The target is a DUF1871 domain-containing protein from Acinetobacter.

Target sequence, whose residues carry no prefix: MNTEDKSDFFIHQLHEILLKDWDPKNIQKKPEFEDEYDSYIEDLLDIFAEENASQTQIVELLLYIEDTLSLKPNEKRAVSVADKIWQAFEEFIS

Starting antibody Fv, numbered sequentially along its heavy (H:) and light (L:) chains: VH: EVQLQQSGPELVKPGASVKMSCKASGYTSTSFVMNWVKQSHGKSLEWIGRIYTNLGIIFYNQKFKGKATLTVDKSSRTAHMELRSLTSADSALYFCVRRDPKPLSLIEYWGQGTTVTVSS VL: DILLTQSPAILSVSPGERVSFSCRASQSVINRLHWYQQRTNGSPRLVIKYANQLASGIPSRFSGSGSGTDFTLSINSVESEDIADYYCQQSFSLPYTFGGGTKLEIK

Predicted starting complex, target first:
């Protein structure tokens, strides 16, 4: 798998995790909205661009976004989703 | 503080290619995120794309896919943009924009711009 | 692509007056709307981030408001150094897009 394909797969994994595992607006079964969370992929990439990236930063980002969407923050979901995102990142850099 | 120095103006013929550079001065990490923006006729601003140096990930505006190529030389901490198959529509001021990689803390540094003039 | 429509094209005000710039998005960008100032022969400079947060080094006379589709940049007492073009930019959806700009003039 070349570098571009590996990057595309990672971005796809992030898209799927945000839509299927996080989904704070409960939209995953509404195909017209499947791109609703795509802007947050760039926020995640900004975290991973740092030398000191951490799962805690991902949790904080997810809770912040839930607050900006006027939703009740869900810490347990954020921790679980951040773990999946981190595992995808570790696979990407392996 | 952090300053972005872009390469000098380019006067080129239609059909040629140009490769411009953008280098940070001051202390910076070896990893950074660089965006590129086109400003036509001193007015309209268009986002071209962004490159993540340590991730090797590049996003392009579909309008510029095939026209622009973004690269980074990590050893010199220099970002490059190449424009190919130049036409008069590519004559513009091109900015590099480095964003502070801290999430949600949108701090940006803009280069001075590189002028590209495509003439017959 | 998300279209950002800025109005008016030109604002002409006297020093010390309050001025407001309008930016309307073709779809919601939540709070991912930013404002830039560009002086003649200068590079764009971030003024307001995330709709209403003042950027570092920007005077407190600048403020931003709005969410979703309708956004406003305000200067509560215009000074001569504020003469510039002002642009809104959204970072909600790729490709990132800019408005067409509003020119501020001091009469």
């Amino acid at each position: 798998m070349n570098t571009e394909d590996k990057s595309d797969f990672f971005i796809h994994q992030l898209h799927e995790i945000l839509l299927k595992d996080w989904d704070p607006k409960n939209i995953q079964k509404k195909p017209e909205f499947e791109d609703e969370y795509d802007s947050y992929i760039e926020d995640l990439l900004d975290i991973f661009a740092e030398e000191n990236a951490s799962q805690t930063q991902i949790v904080e980002l997810l809770l912040y976004i839930e607050d900006t969407l006027s939703l009740k923050p869900n810490e347990k979901r954020a921790v679980s989703v951040a773990d999946k995102i981190w595992q995808a990142f570790e696979e990407f850099i392996s | 503080e952090v300053q972005l120095q872009q390469s000098g103006p380019e006067l080129v013929k239609p059909g040629a290619s140009v490769k411009m550079s953008c280098k940070a001065s001051g202390y910076t990490s070896t990893s950074f995120v660089m965006n590129w923006v086109k400003q036509s006729h001193g007015k309209s601003l268009e986002w071209i794309g962004r490159i993540y140096t340590n991730l090797g990930i590049i996003f392009y505006n579909q309008k510029f896919k095939g026209k622009a190529t973004l690269t980074v030389d990590k050893s010199s901490r220099t970002a490059h943009m190449e424009l190919r198959s130049l036409t008069s529509a590519d004559s513009a001021l091109y900015f590099c924009v480095r964003r502070d990689p801290k999430p949600l803390s949108l701090i940006e540094y803009w280069g001075q711009g590189t002028t590209v003039t495509v003439s017959s | 692509d998300i279209l950002l429509t800025q109005s008016p094209a030109i604002l002409s005000v006297s020093p010390g007056e309050r001025v407001s710039f309008s930016c309307r998005a073709s779809q919601s960008v939540i709070n991912r709307l930013h404002w830039y100032q560009q002086r003649t022969n200068g590079s764009p400079r971030l003024v307001i981030k995330y709709a209403n947060q003042l950027a570092s080094g920007i005077p407190s006379r600048f403020s931003g408001s709005g969410s979703g589709t309708d956004f406003t940049l305000s200067i509560n007492s215009v000074e001569s150094e504020d003469i510039a073009d002002y642009y809104c930019q959204q970072s909600f959806s790729l490709p990132y897009t800019f408005g067409g700009g509003t020119k501020l003039e001091i009469k």

All structures and effects on binding here are computed, not measured.

By the model's reckoning, H:V33D+H:I57W+H:R99K+L:Y96K binds far more weakly than the starting design, our baseline. The tryptophan adds contacts with target S7 and F10, and the lysines pair with D46 and E42. However, H:D33 puts a negative charge near E50, and that repulsion may contribute to the loss.

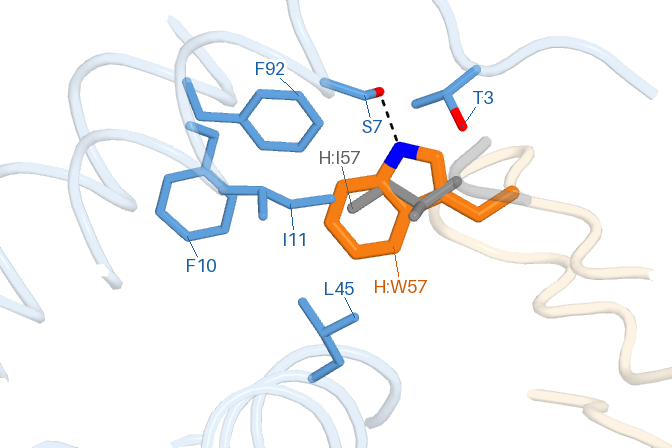
H:I57W near target S7, F10, L45 and F92, with the old side chain gray, the new one orange and the target blue. Here and below, any dashes link polar atoms that lie close in one sampled model; the text counts only contacts that most of the models share.

With H:F59L+L:L94S in place, the binder roughly matches the baseline in the prediction. H:59 trades I11 and L45 for E42, while L:94 lets go of E42. The original contacts seem dispensable in this combination, but without a gain the baseline stays.

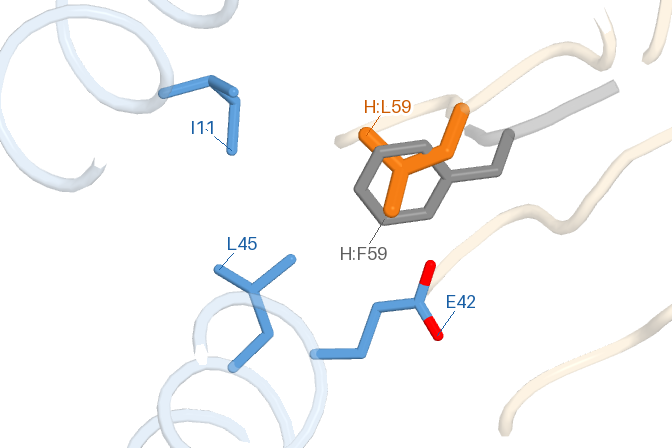
H:F59L with target I11, E42 and L45.

H:L104F+H:S105V is predicted to favor binding and becomes the baseline. In CDR-H3, the phenylalanine keeps leucine's contacts with L61 and Y64 and also reaches D43 and I65. A broad ring plausibly covers this largely hydrophobic patch better, though H:V105, which makes no lasting contact, could help indirectly.

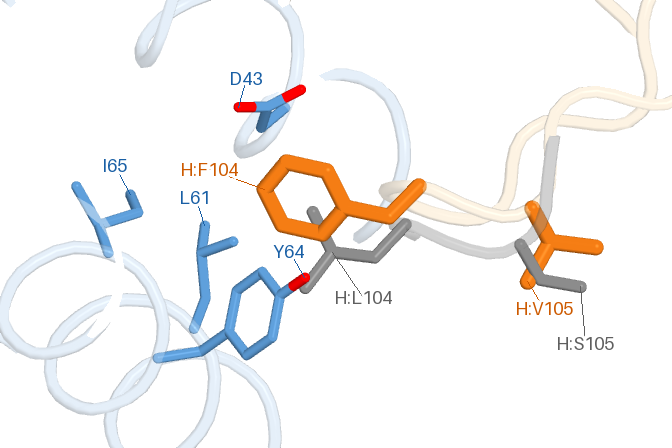
H:L104F+H:S105V with target D43, L61, Y64 and I65.

The model rates L:I30V+L:R32S a weaker binder than the baseline. In CDR-L1, the valine meets E36 and the serine hydrogen-bonds to S39. Neither replaces the arginine's salt bridge to D43 or its contact with Y40, a likely cost on this acidic surface.

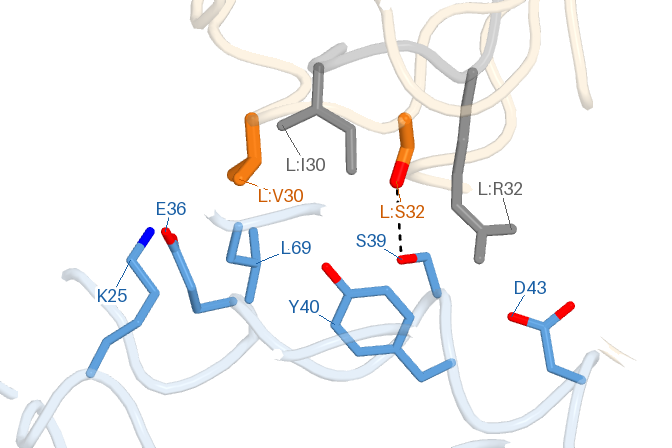
L:I30V+L:R32S with target E36, S39, Y40 and D43.

With H:Y52T+H:K102G+L:S91G+L:F92L, the binder is expected to underperform the baseline badly. H:52 leaves L45 for A49, while the other replaced residues only grazed the target. Nearby, H:P103 loses D46 and H:F104 loses D43, so the flexible glycines may be unsettling the loops.

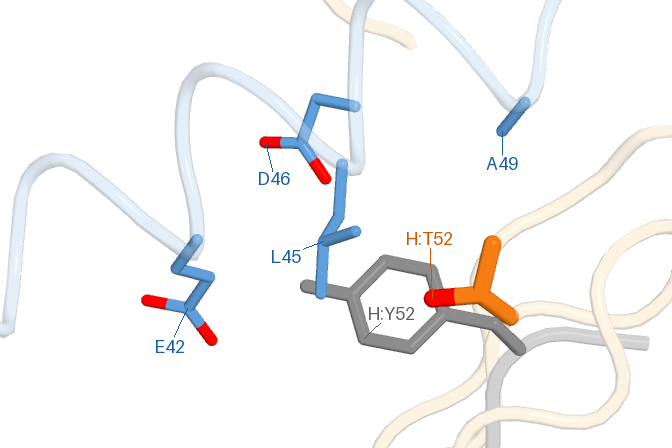
H:Y52T with target E42, L45, D46 and A49.

H:L55M+L:Y96R is unfavorable for predicted binding. Methionine keeps the leucine's contacts with L45, F48, A49 and F92, and arginine turns a hydrogen bond to E42 into a salt bridge. The contacts do not clearly explain the decline, but a new charge pair evidently guarantees nothing.

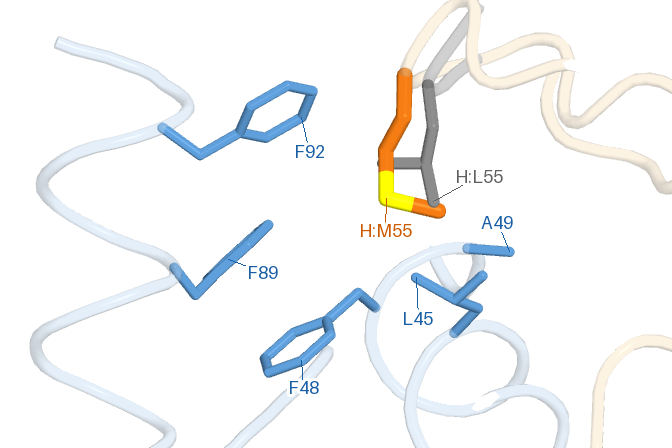
H:L55M with target L45, F48, A49 and F92.

By the model's reckoning, H:S31Y+H:R50G+H:P101R+H:K102R is a much weaker binder than the baseline. H:R101 forms salt bridges to D43 and D46, but H:R99 loses D46 and the bridge from H:50 to E42 disappears. H:P103 also leaves both aspartates, suggesting that CDR-H3 sits differently without the proline at H:101.

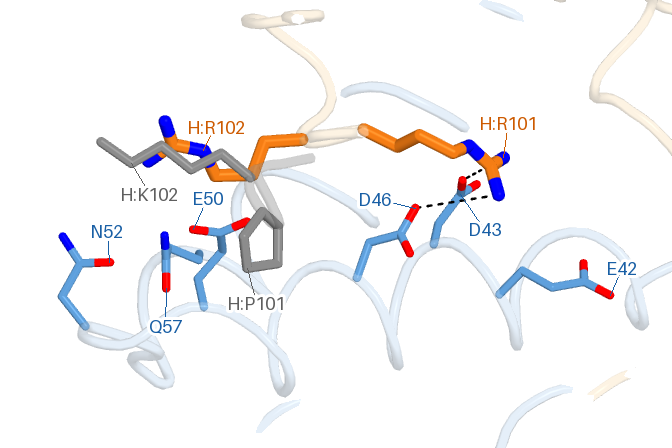
H:P101R+H:K102R with target D43, D46 and E50, the old binder overlaid on the new pose.

With H:S31A+H:T53S in place, the binder outperforms the baseline in the model and replaces it. H:31 gives up a hydrogen bond to the A49 backbone, and H:53 has no stable contact before or after. Meanwhile H:R99 takes over E42 from H:R50 while keeping D46. Any benefit from these smaller side chains is probably indirect.

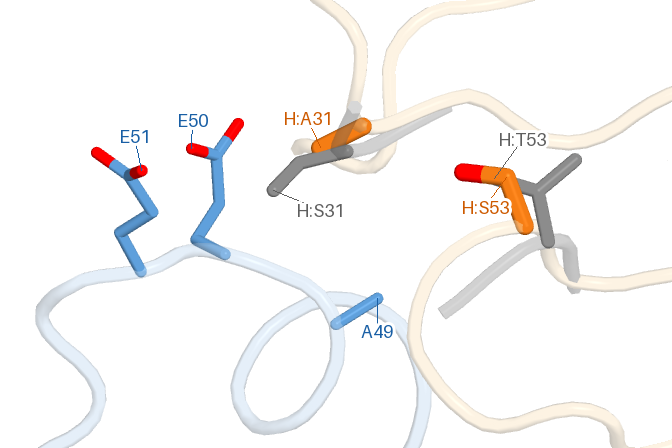
H:S31A+H:T53S with target A49, E50 and E51.

H:Y52R+H:I57R+L:F92Y+L:Y96Q is predicted to be highly unfavorable. The model cannot place this binder reliably, so its new contacts are unknown. Previously H:Y52 lay against L45 and H:I57 against F10 and F92, greasy surfaces that arginine would probably suit poorly.

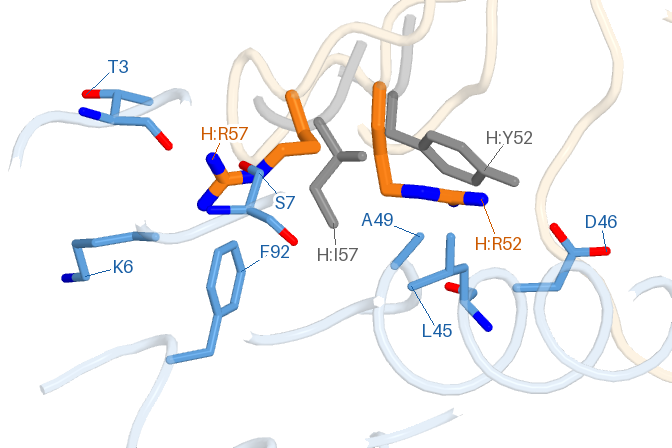
H:Y52R+H:I57R with target S7, L45, D46 and F92, the variant overlaid on the earlier pose.

The H:F59W+H:F104Y variant is computed to bind far less well than the baseline. Tryptophan extends the contacts of H:59 to I41 and E42. Tyrosine hydrogen-bonds to D43 but loses I65. Either a hydroxyl beside the hydrophobic patch or the extra bulk at H:59 could be responsible.

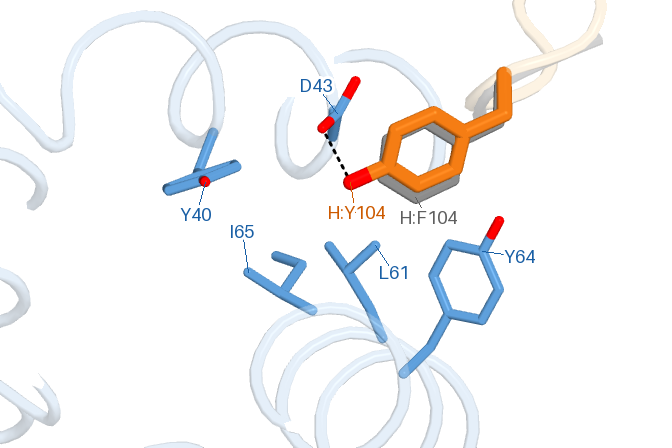
H:F104Y with target D43, L61, Y64 and I65.

With H:V33T+H:L55F, predicted binding falls well below the baseline. The threonine only brushes A49, and the phenylalanine loses the leucine's contact with L45. H:R99 also loses its bridges to E42 and D46, so the cost may extend beyond the swapped positions.

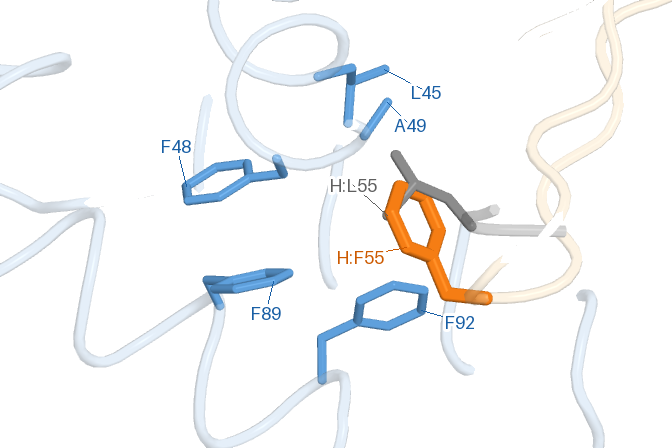
H:L55F with target L45, F48, A49 and F92.

L:S91D+L:F92Y is strongly unfavorable in the model. In CDR-L3, the tyrosine gains a hydrogen bond to the E36 backbone, while the aspartate, like the serine, just skims S39. H:R99 again loses E42 and D46, perhaps because the added acid disturbs the local charge network.

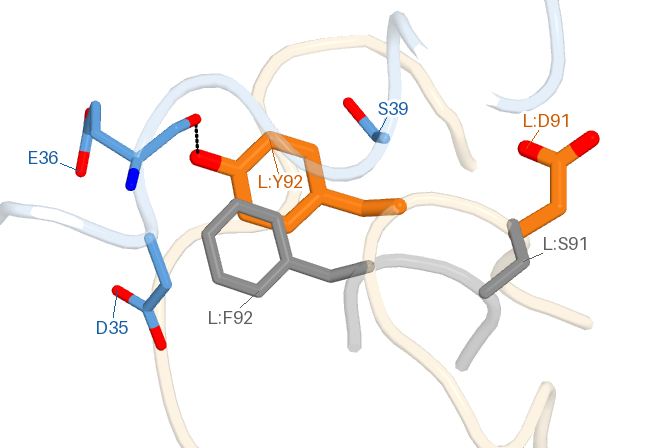
L:S91D+L:F92Y with target D35, E36 and S39.

The model makes H:A31L+L:F92N a far weaker binder than the baseline. Leucine loses alanine's slight contact with A49, and asparagine hardly reaches S39. Such small local changes explain little, although elsewhere H:R99 releases E42 and CDR-H3 loses packing against D43 and D46.

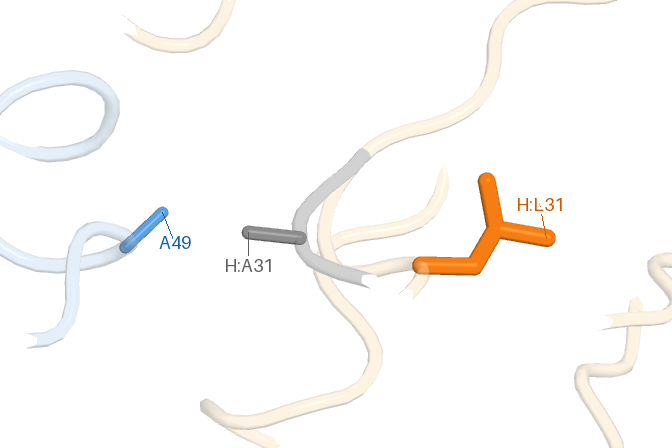
H:A31L with target A49.

With H:A31P+H:R99K+L:R32Q+L:Y96L, the binder is predicted to trail the baseline by a wide margin. The proline gains packing against A49 and E51, but several polar links go. Lysine holds D46 without E42, glutamine keeps the S39 hydrogen bond without the D43 salt bridge, and leucine cannot hydrogen-bond to E42. Together these losses plausibly loosen the hold on the acidic face.

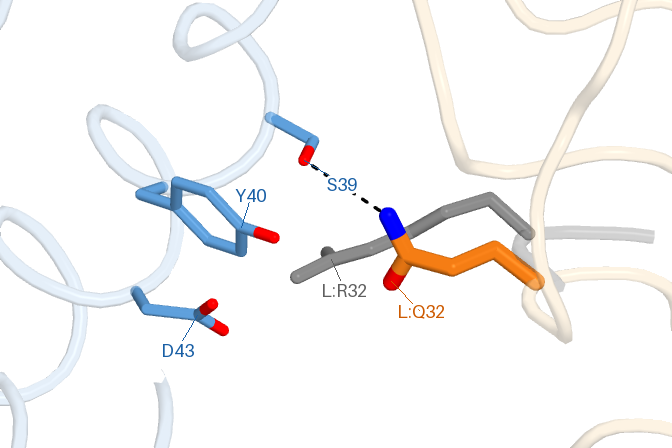
L:R32Q with target S39, Y40 and D43.

H:F32Y+H:D100E+L:F92Y+L:L94D is favorable for modelled binding and becomes the baseline. L:Y92 now rests against S39, which the phenylalanine only grazed, while the other swaps make no persistent contact. The contacts leave the gain largely unexplained. L:F92Y also appeared in designs that fared much worse, so we cannot credit it alone.

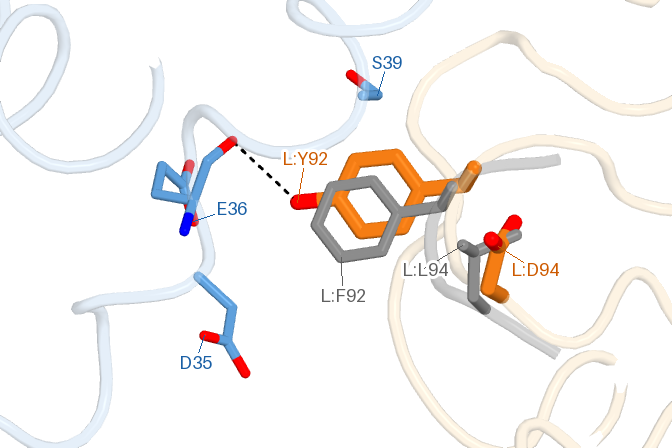
L:F92Y+L:L94D with target D35, E36 and S39.

By the model's reckoning, H:A31G+H:R50K+H:P101L+L:R32A binds much more weakly than the baseline. Leucine keeps the proline's partners, and H:K50 pairs with E42 as H:R99 loses it. Alanine abandons S39 and D43, and L:D94 now sits near the like-charged E42. Poorer charge matching is a reasonable explanation.

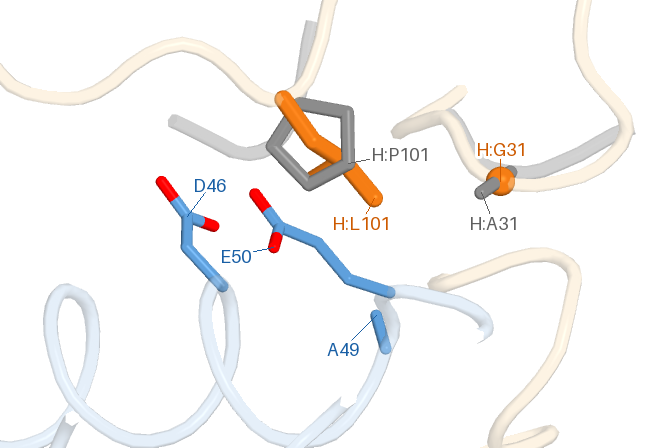
H:A31G+H:P101L with target D46, A49 and E50.

With H:L55H+H:I57Q in place, the binder greatly underperforms the baseline in the prediction. The new side chains hydrogen-bond to the L45 backbone and S7 respectively, but H:57 loses F10 and F92. Polar groups seem to be poor substitutes for hydrocarbon on this patch.

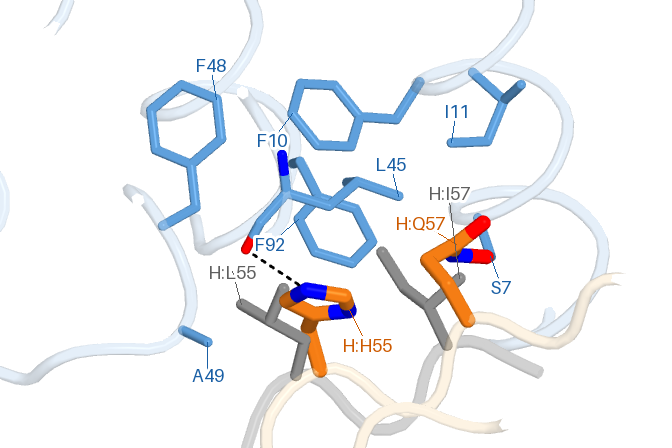
H:L55H+H:I57Q with target S7, F10, L45, F48 and F92.

The best design overall carries H:S31A+H:F32Y+H:T53S+H:D100E+H:L104F+H:S105V+L:F92Y+L:L94D. It has a confidently modelled interface and is predicted to bind far better than the start.

Its sequence: VH: EVQLQQSGPELVKPGASVKMSCKASGYTSTAYVMNWVKQSHGKSLEWIGRIYSNLGIIFYNQKFKGKATLTVDKSSRTAHMELRSLTSADSALYFCVRREPKPFVLIEYWGQGTTVTVSS VL: DILLTQSPAILSVSPGERVSFSCRASQSVINRLHWYQQRTNGSPRLVIKYANQLASGIPSRFSGSGSGTDFTLSINSVESEDIADYYCQQSYSDPYTFGGGTKLEIK

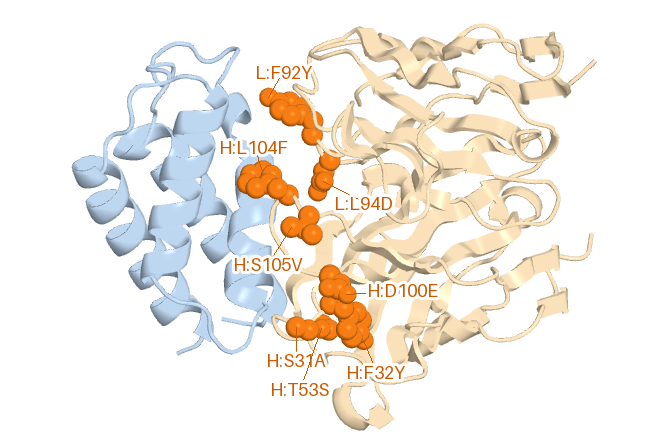
The final complex, target pale blue and binder pale orange, with side chains that differ from the start as orange spheres.

The predictions favor a binder that meets the target's acidic face with well-placed arginines: H:R99 for E42 and D46, and L:R32 for D43. Around them, L:Y96 hydrogen-bonds to E42, L:Y92 lies against S39, and H:N54 hydrogen-bonds to the A49 backbone. H:P101 and H:P103 fit against the stretch from D43 to E50.

On the hydrophobic patches, the predictions favor phenylalanine at H:104 for L61, Y64 and I65, leucine at H:55 for L45 and F48, and isoleucine at H:57 for F10 and F92. H:Y52 and H:F59 also cover L45, though leucine appears tolerated at H:59. At H:31, the favored design keeps a small alanine.

They argue against removing the key arginines, putting polar or bulkier groups at H:55 and H:57, and adding acids at H:33 or L:91. Because every swap came with others, these preferences are inferences from combinations, and an extra hydrogen bond or salt bridge is not enough to expect stronger binding.